# Designing a minibinder against a Metastrongylidae SAM domain protein

A leucine sits just past a loop on this target, a SAM domain-containing protein from Metastrongylidae, in a patch of hydrophobic side chains flanked by charges. That patch was the site for a 71-residue helical minibinder.

Target sequence: MKVCENFYSSTSDPCKICVPVNDLSLEQVVVLSQPMKQWTIEKVASELKKILDPVIVTKFVEQQIDGRSLGLLTTDLLMTHMGLALGPALKVVDFVQSMRKLQESQQASVGAGEARVP

Starting binder: MSREEFAERFVELLYEFLGEESEEIRRFARAFRKWVREGKLDKSDLKLAARIYGKSEELFRRLMRLIDRYQ

Folding the sequences together gives this model.
Amino acid sequence: MKVCENFYSSTSDPCKICVPVNDLSLEQVVVLSQPMKQWTIEKVASELKKILDPVIVTKFVEQQIDGRSLGLLTTDLLMTHMGLALGPALKVVDFVQSMRKLQESQQASVGAGEARVP
Amino acid sequence: MSREEFAERFVELLYEFLGEESEEIRRFARAFRKWVREGKLDKSDLKLAARIYGKSEELFRRLMRLIDRYQ
Repeated sequence: MKVCENFYSSTSDPCKICVPVNDLSLEQVVVLSQPMKQWTIEKVASELKKILDPVIVTKFVEQQIDGRSLGLLTTDLLMTHMGLALGPALKVVDFVQSMRKLQESQQASVGAGEARVP
Repeated sequence: MSREEFAERFVELLYEFLGEESEEIRRFARAFRKWVREGKLDKSDLKLAARIYGKSEELFRRLMRLIDRYQ
């Protein structure tokens, strides 16, 4: 059976959903989503391309910013050490804060026991 | 309200609520004044700054109202 083959009724990412249905995978896939602190340089770049100009993202690759480093950057560091304009710097800091809150919430759910278990 | 007046009131709110003893806040304030004066921040940028630094609900609301009056 083709795992991710669908019929273009794509209301969501079918490949992730393909794991699902009673095999615990949907909730485990969410839990196994990579914490930002563990992101590689390439993963950081991939995520930042969603909110920043690719030219700016190149600066993060050049400085070898991985997920741990990304979480330590302030607007000041982004401007003085990365040479970002203030606008892009604000976008990065906001992204990091939002991702941290989201992933901390996910960790709390795992620790409390997921209520969606059958 | 002029760009300079807006920037000063924004920074004044940050100092009032967060304190001005932090070198990081002071450096941000200097950069913020410069970039606002030069007209290089759009409304979405200003709102991001309010989200990042508006750590209390009251500070956030006051920053957002200031942004709204400025624009």

The binder's helix 2 lay against target D76, M79 and that leucine, L86, while helix 3 covered target L90, K91, V93 and D94. All structures and binding effects here are model predictions, not experimental findings. Each variant was built on the best design so far, called the reference, and compared with it.

## R27→Y and F32→Y

These substitutions appeared to leave predicted affinity much lower, and the complex could not be modelled reliably. Binder R27 had formed a salt bridge with target D76, while F32 grazed target L86. Tyrosine removes the charge from the first position and adds a hydroxyl to the second; either could have hurt.

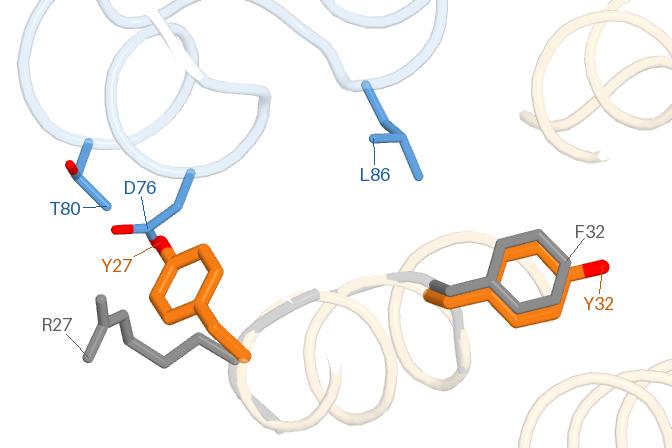
R27→Y and F32→Y overlaid on the earlier pose near target D76, T80 and L86, with old side chains gray, new ones orange and target residues blue. Dashes in these pictures mark polar contacts in a single prediction; the discussion ignores those that don't recur across predictions.

## Y53→N

Y53→N made a much weaker predicted binder, with no dependable pose. Binder Y53 had hydrogen-bonded to target T75. Asparagine can form hydrogen bonds too, but probably lacked the reach and bulk of the ring.

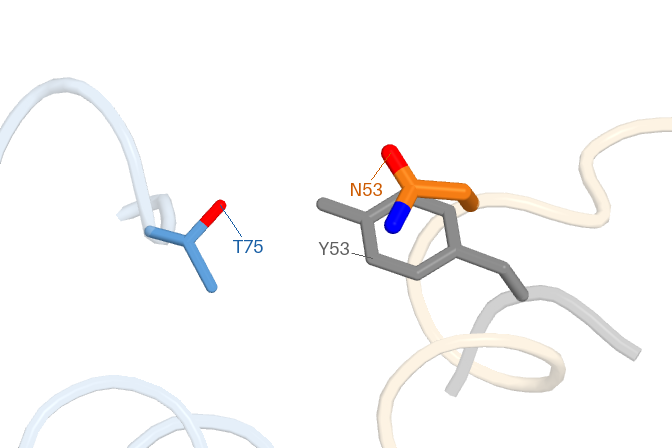
Y53→N beside target T75.

## R27→K and F28→E

This pair strongly disfavored modelled binding and left the pose uncertain. Lysine kept the charge that binder R27 had offered target D76, but glutamate put an acid where F28 had rested on target L86. That mismatch is a plausible cause, though it was not tested alone.

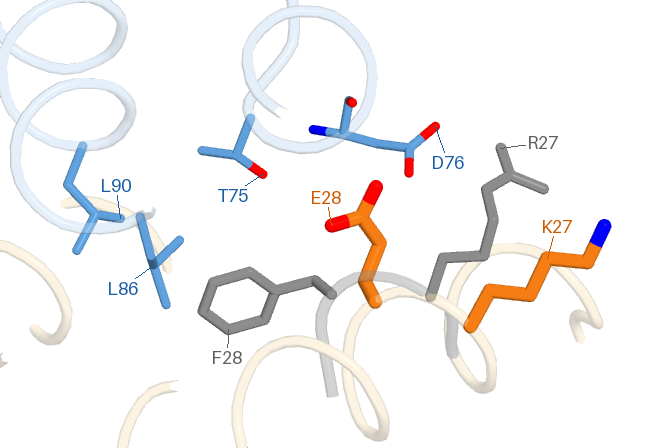
R27→K and F28→E overlaid on the earlier pose near target T75, D76, L86 and L90.

## R27→S and R51→T

Per the model, these substitutions probably cut affinity sharply, and no convincing complex emerged. The binder's two arginines had formed salt bridges, R27 with target D76 and R51 with target D94. Short, neutral side chains can replace neither.

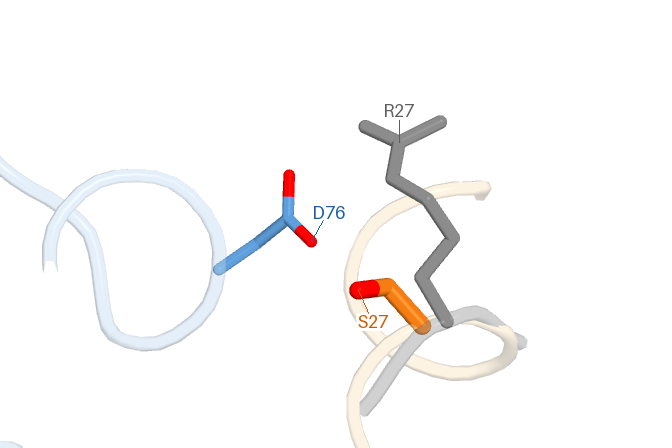
R27→S overlaid on the earlier pose beside target D76.

## D45→R

The predicted change for D45→R was a large decrease in binding, without a trustworthy pose. Binder D45 had only brushed target G87, L90 and K91. A long, positive arginine may have crowded this spot or repelled the lysine.

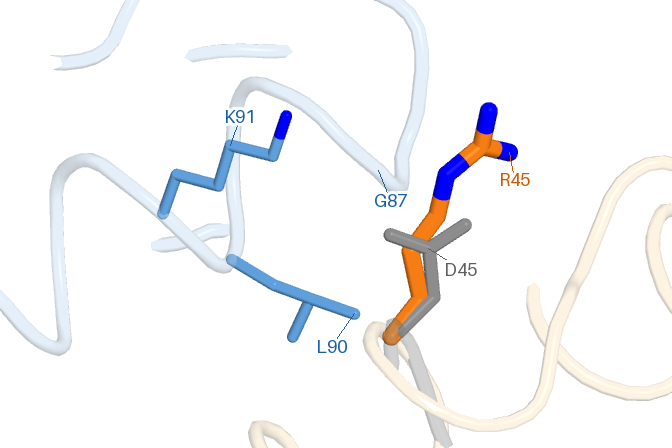
D45→R overlaid on the earlier pose near target G87, L90 and K91.

## E24→D

The computed effect of E24→D was strongly unfavorable. Binder E24 had leaned on target T74, which the shorter aspartate hardly reached. So small a contact change does not explain so large a drop.

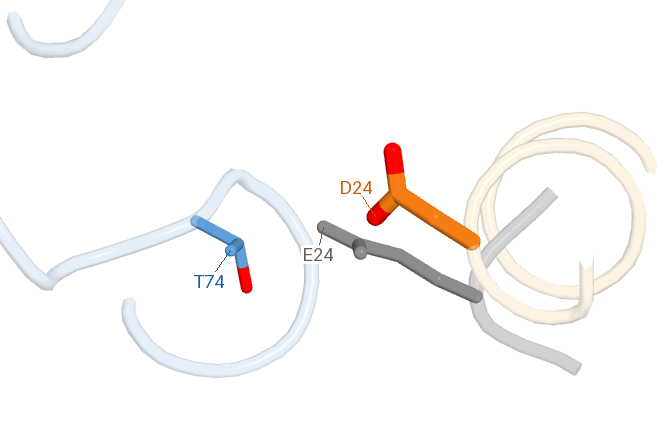
E24→D beside target T74.

## W35→I and R51→Y

Together these seemed to leave predicted affinity far lower and the binder's placement unresolved. Binder W35 had covered target M79, A85 and L86, and R51 had paired with target D94. The variant gave up both a broad ring and a charge, so their effects cannot be separated.

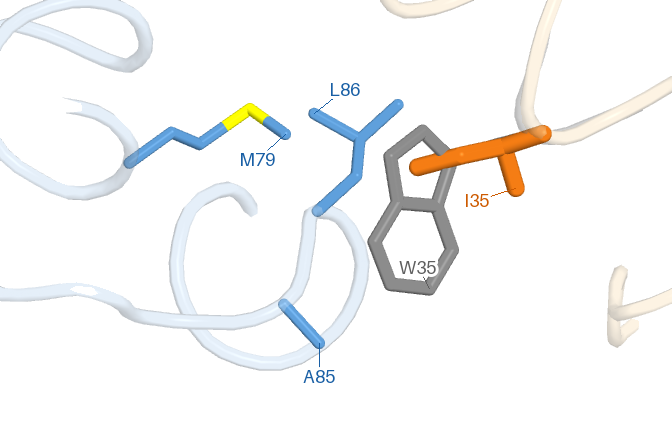
W35→I overlaid on the earlier pose near target M79, A85 and L86.

## E24→R and R61→N

This variant was a weaker predicted binder. Arginine at binder position 24 touched target T74 as glutamate had, and position 61 in helix 4 made no lasting target contact in either form. The contacts offer no explanation.

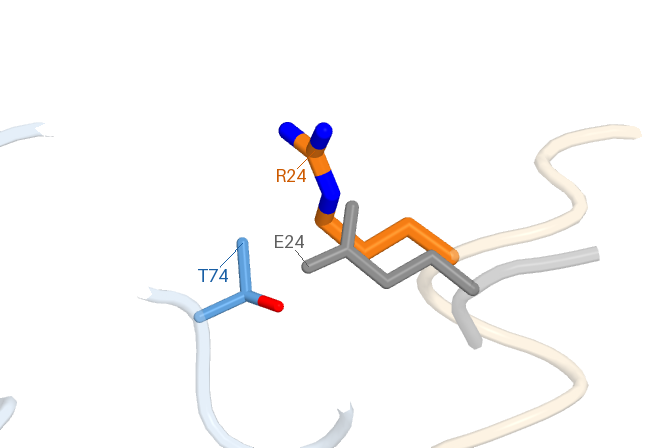
E24→R beside target T74.

## L41→E and D45→H

Applied to the reference, this pair was roughly neutral for modelled binding. Binder loop position 41 lost its contact with target L86, while H45 settled against target G87 and K91. Binder W35 also traded target A85 for L90. Gains and losses may have cancelled, and the starting design remained the reference.

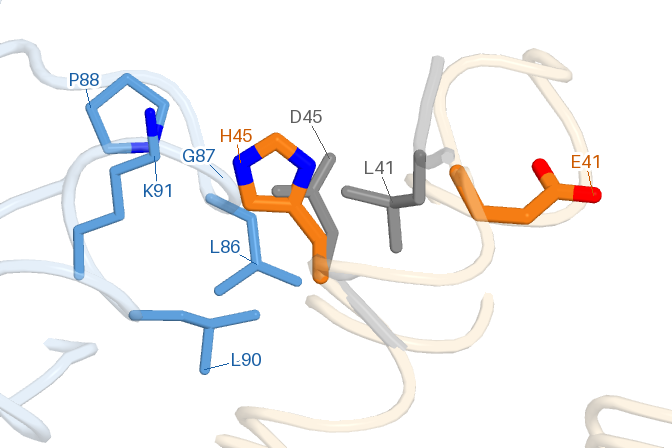
L41→E and D45→H near target L86, G87, P88, L90 and K91.

## W35→E

According to the model, W35→E probably boosted affinity, and it became the new reference. Of the tryptophan's partners, target M79, A85 and L86, glutamate kept only L86. Lost packing does not account for a gain, though a polar group may suit the backbone where the target's loop enters a helix.

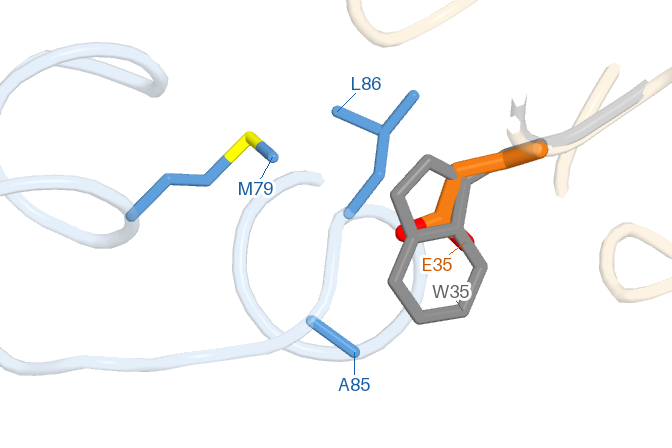
W35→E near target M79, A85 and L86, with the old binder overlaid on the new pose.

## E35→M

The predicted change for E35→M was a large decrease in binding. Both side chains rested on target L86, so the contacts do not distinguish them. With tryptophan also trailing glutamate, binder position 35 seemed to need more than a hydrophobic surface.

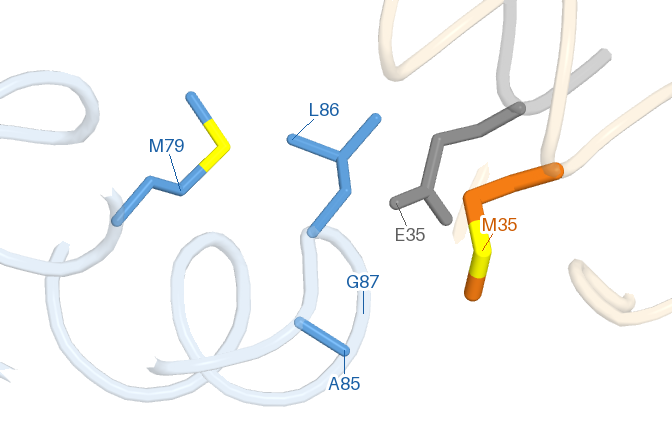
E35→M near target M79, A85, L86 and G87.

## F32→D

The computed effect of F32→D was severely unfavorable, with no reliable pose. In this reference, binder F32 lay against target L86. A small, charged aspartate probably made a poor neighbor for leucine and may have destabilized helix 2.

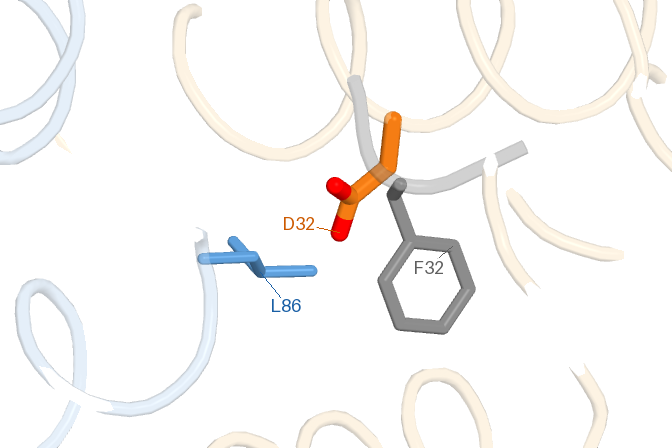
F32→D beside target L86.

## S44→Y and F60→Y

These substitutions appeared to raise predicted affinity, and both were carried forward. Binder Y44 reached target K91, whereas serine had made no consistent contact; position 60 stayed off the interface. Binder D45 gained a salt bridge with K91, although R27 lost packing against target D76 and E24 came close to that like charge. The contacts around K91 suggest a reason for the gain, but neither substitution was tested alone.

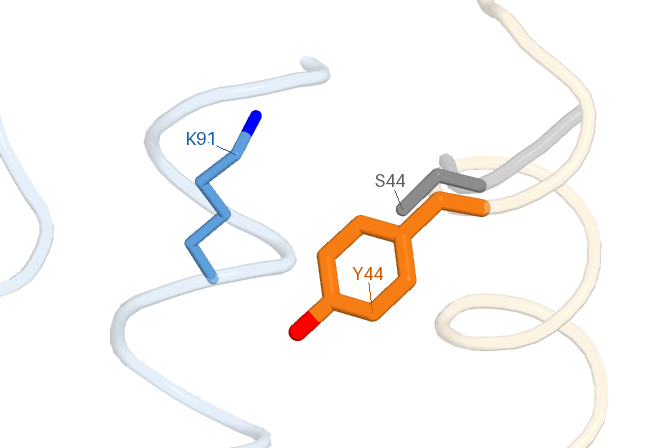
S44→Y beside target K91.

## F28→M and I52→Q

This pair made a stronger predicted binder and became the reference. Binder M28 kept phenylalanine's contact with target L86. Q52 retained isoleucine's packing against target L90 and V93, let go of D94, and added hydrogen bonds to T75 and the L90 backbone. Glutamine can pack with its stem while bonding through its tip.

Elsewhere, binder R27 reached target T80, and E35 touched target A85 and hydrogen-bonded to the G87 backbone. Binder R51 lost its salt bridge with D94. The new hydrogen bonds may have helped, but the credit belongs to the pair.

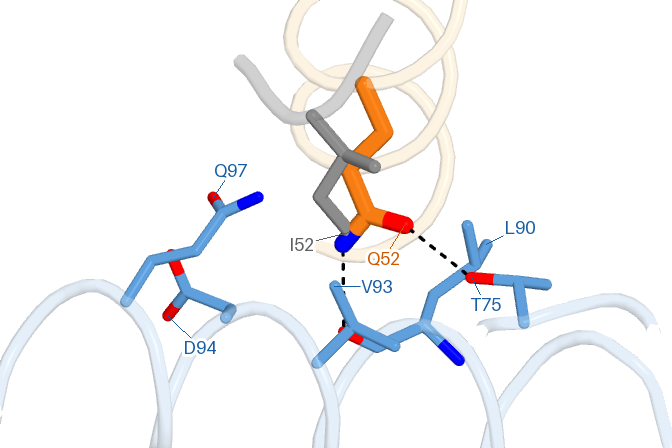
I52→Q among target T75, L90, V93, D94 and Q97.

## E24→A and Y60→R

These substitutions were about neutral for modelled binding and were not kept. Alanine at binder position 24 still touched target D76 and removed the like-charge pairing, without evident benefit. Position 60 again made no lasting target contact.

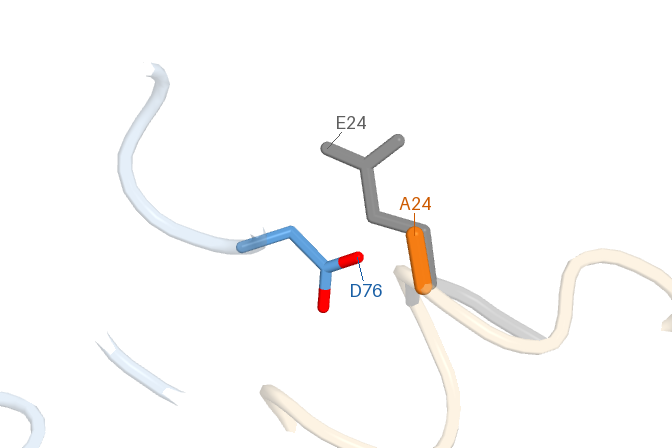
E24→A beside target D76.

## E35→I and Y44→N

Per the model, this pair probably lowered affinity greatly, leaving the pose in doubt. By now binder E35 hydrogen-bonded to the backbone of target L86 and G87, and Y44 to target D94. Isoleucine's side chain cannot form such bonds, and asparagine may have been too short to replace tyrosine.

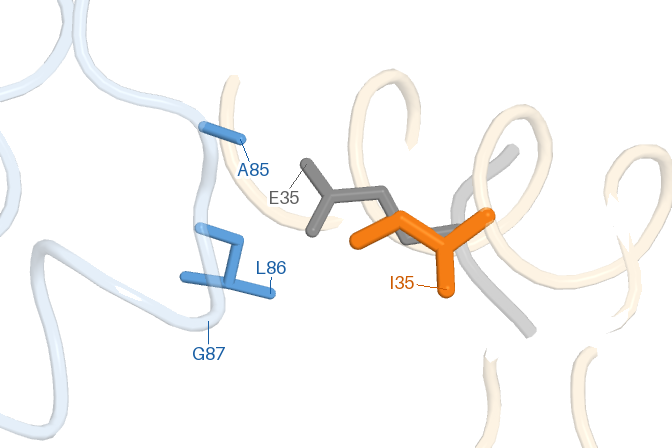
E35→I overlaid on the earlier pose near target A85, L86 and G87.

## L48→I

L48→I produced essentially no change in predicted binding, so the reference stood. Both isomers packed against target L90, K91 and D94. Binder R51 regained its salt bridge with D94, while Y53 lost contact with target T75.

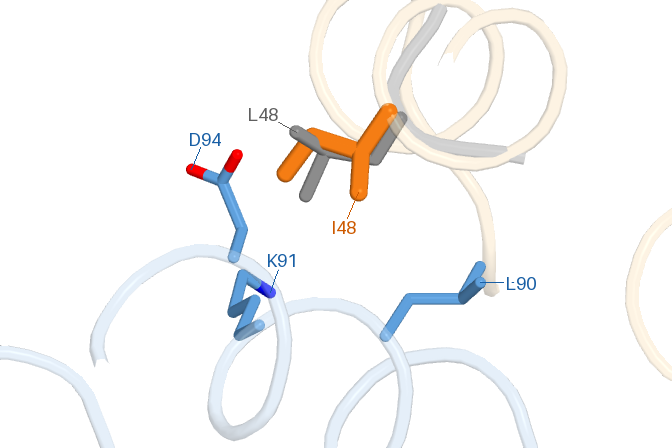
L48→I against target L90, K91 and D94.

## What the target wants

The best design carried W35→E, S44→Y, F60→Y, F28→M and I52→Q. Its predicted binding was far better than the starting design's, and its interface was modelled with confidence.

Final binder: MSREEFAERFVELLYEFLGEESEEIRRMARAFRKEVREGKLDKYDLKLAARQYGKSEELYRRLMRLIDRYQ

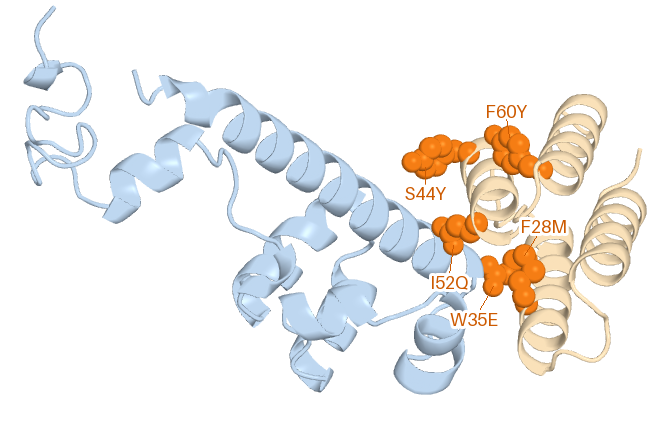
The final complex, with the target pale blue, the binder pale orange and the side chains that differ from the start as orange spheres.

The predictions favor hydrophobic cover for the target's two central leucines: binder M28 and F32 against L86, and A49 with leucine or isoleucine at 48 against L90.

Around that core, they favor well-placed polar groups. Binder E35 bonded to the backbone of target L86 and G87, Q52 to target T75 and the L90 backbone, and Y44 to target D94, while Y53 rested against T75. Binder R27 paired with target D76, and binder D45 with target K91. Every variant that replaced R27 fared badly, though each carried a second substitution.

The predictions argue against methionine at binder position 35, aspartate at 24 or 32, arginine at 45 and asparagine at 53. An acid at 28 and isoleucine at 35 also look risky, but were seen only alongside other changes.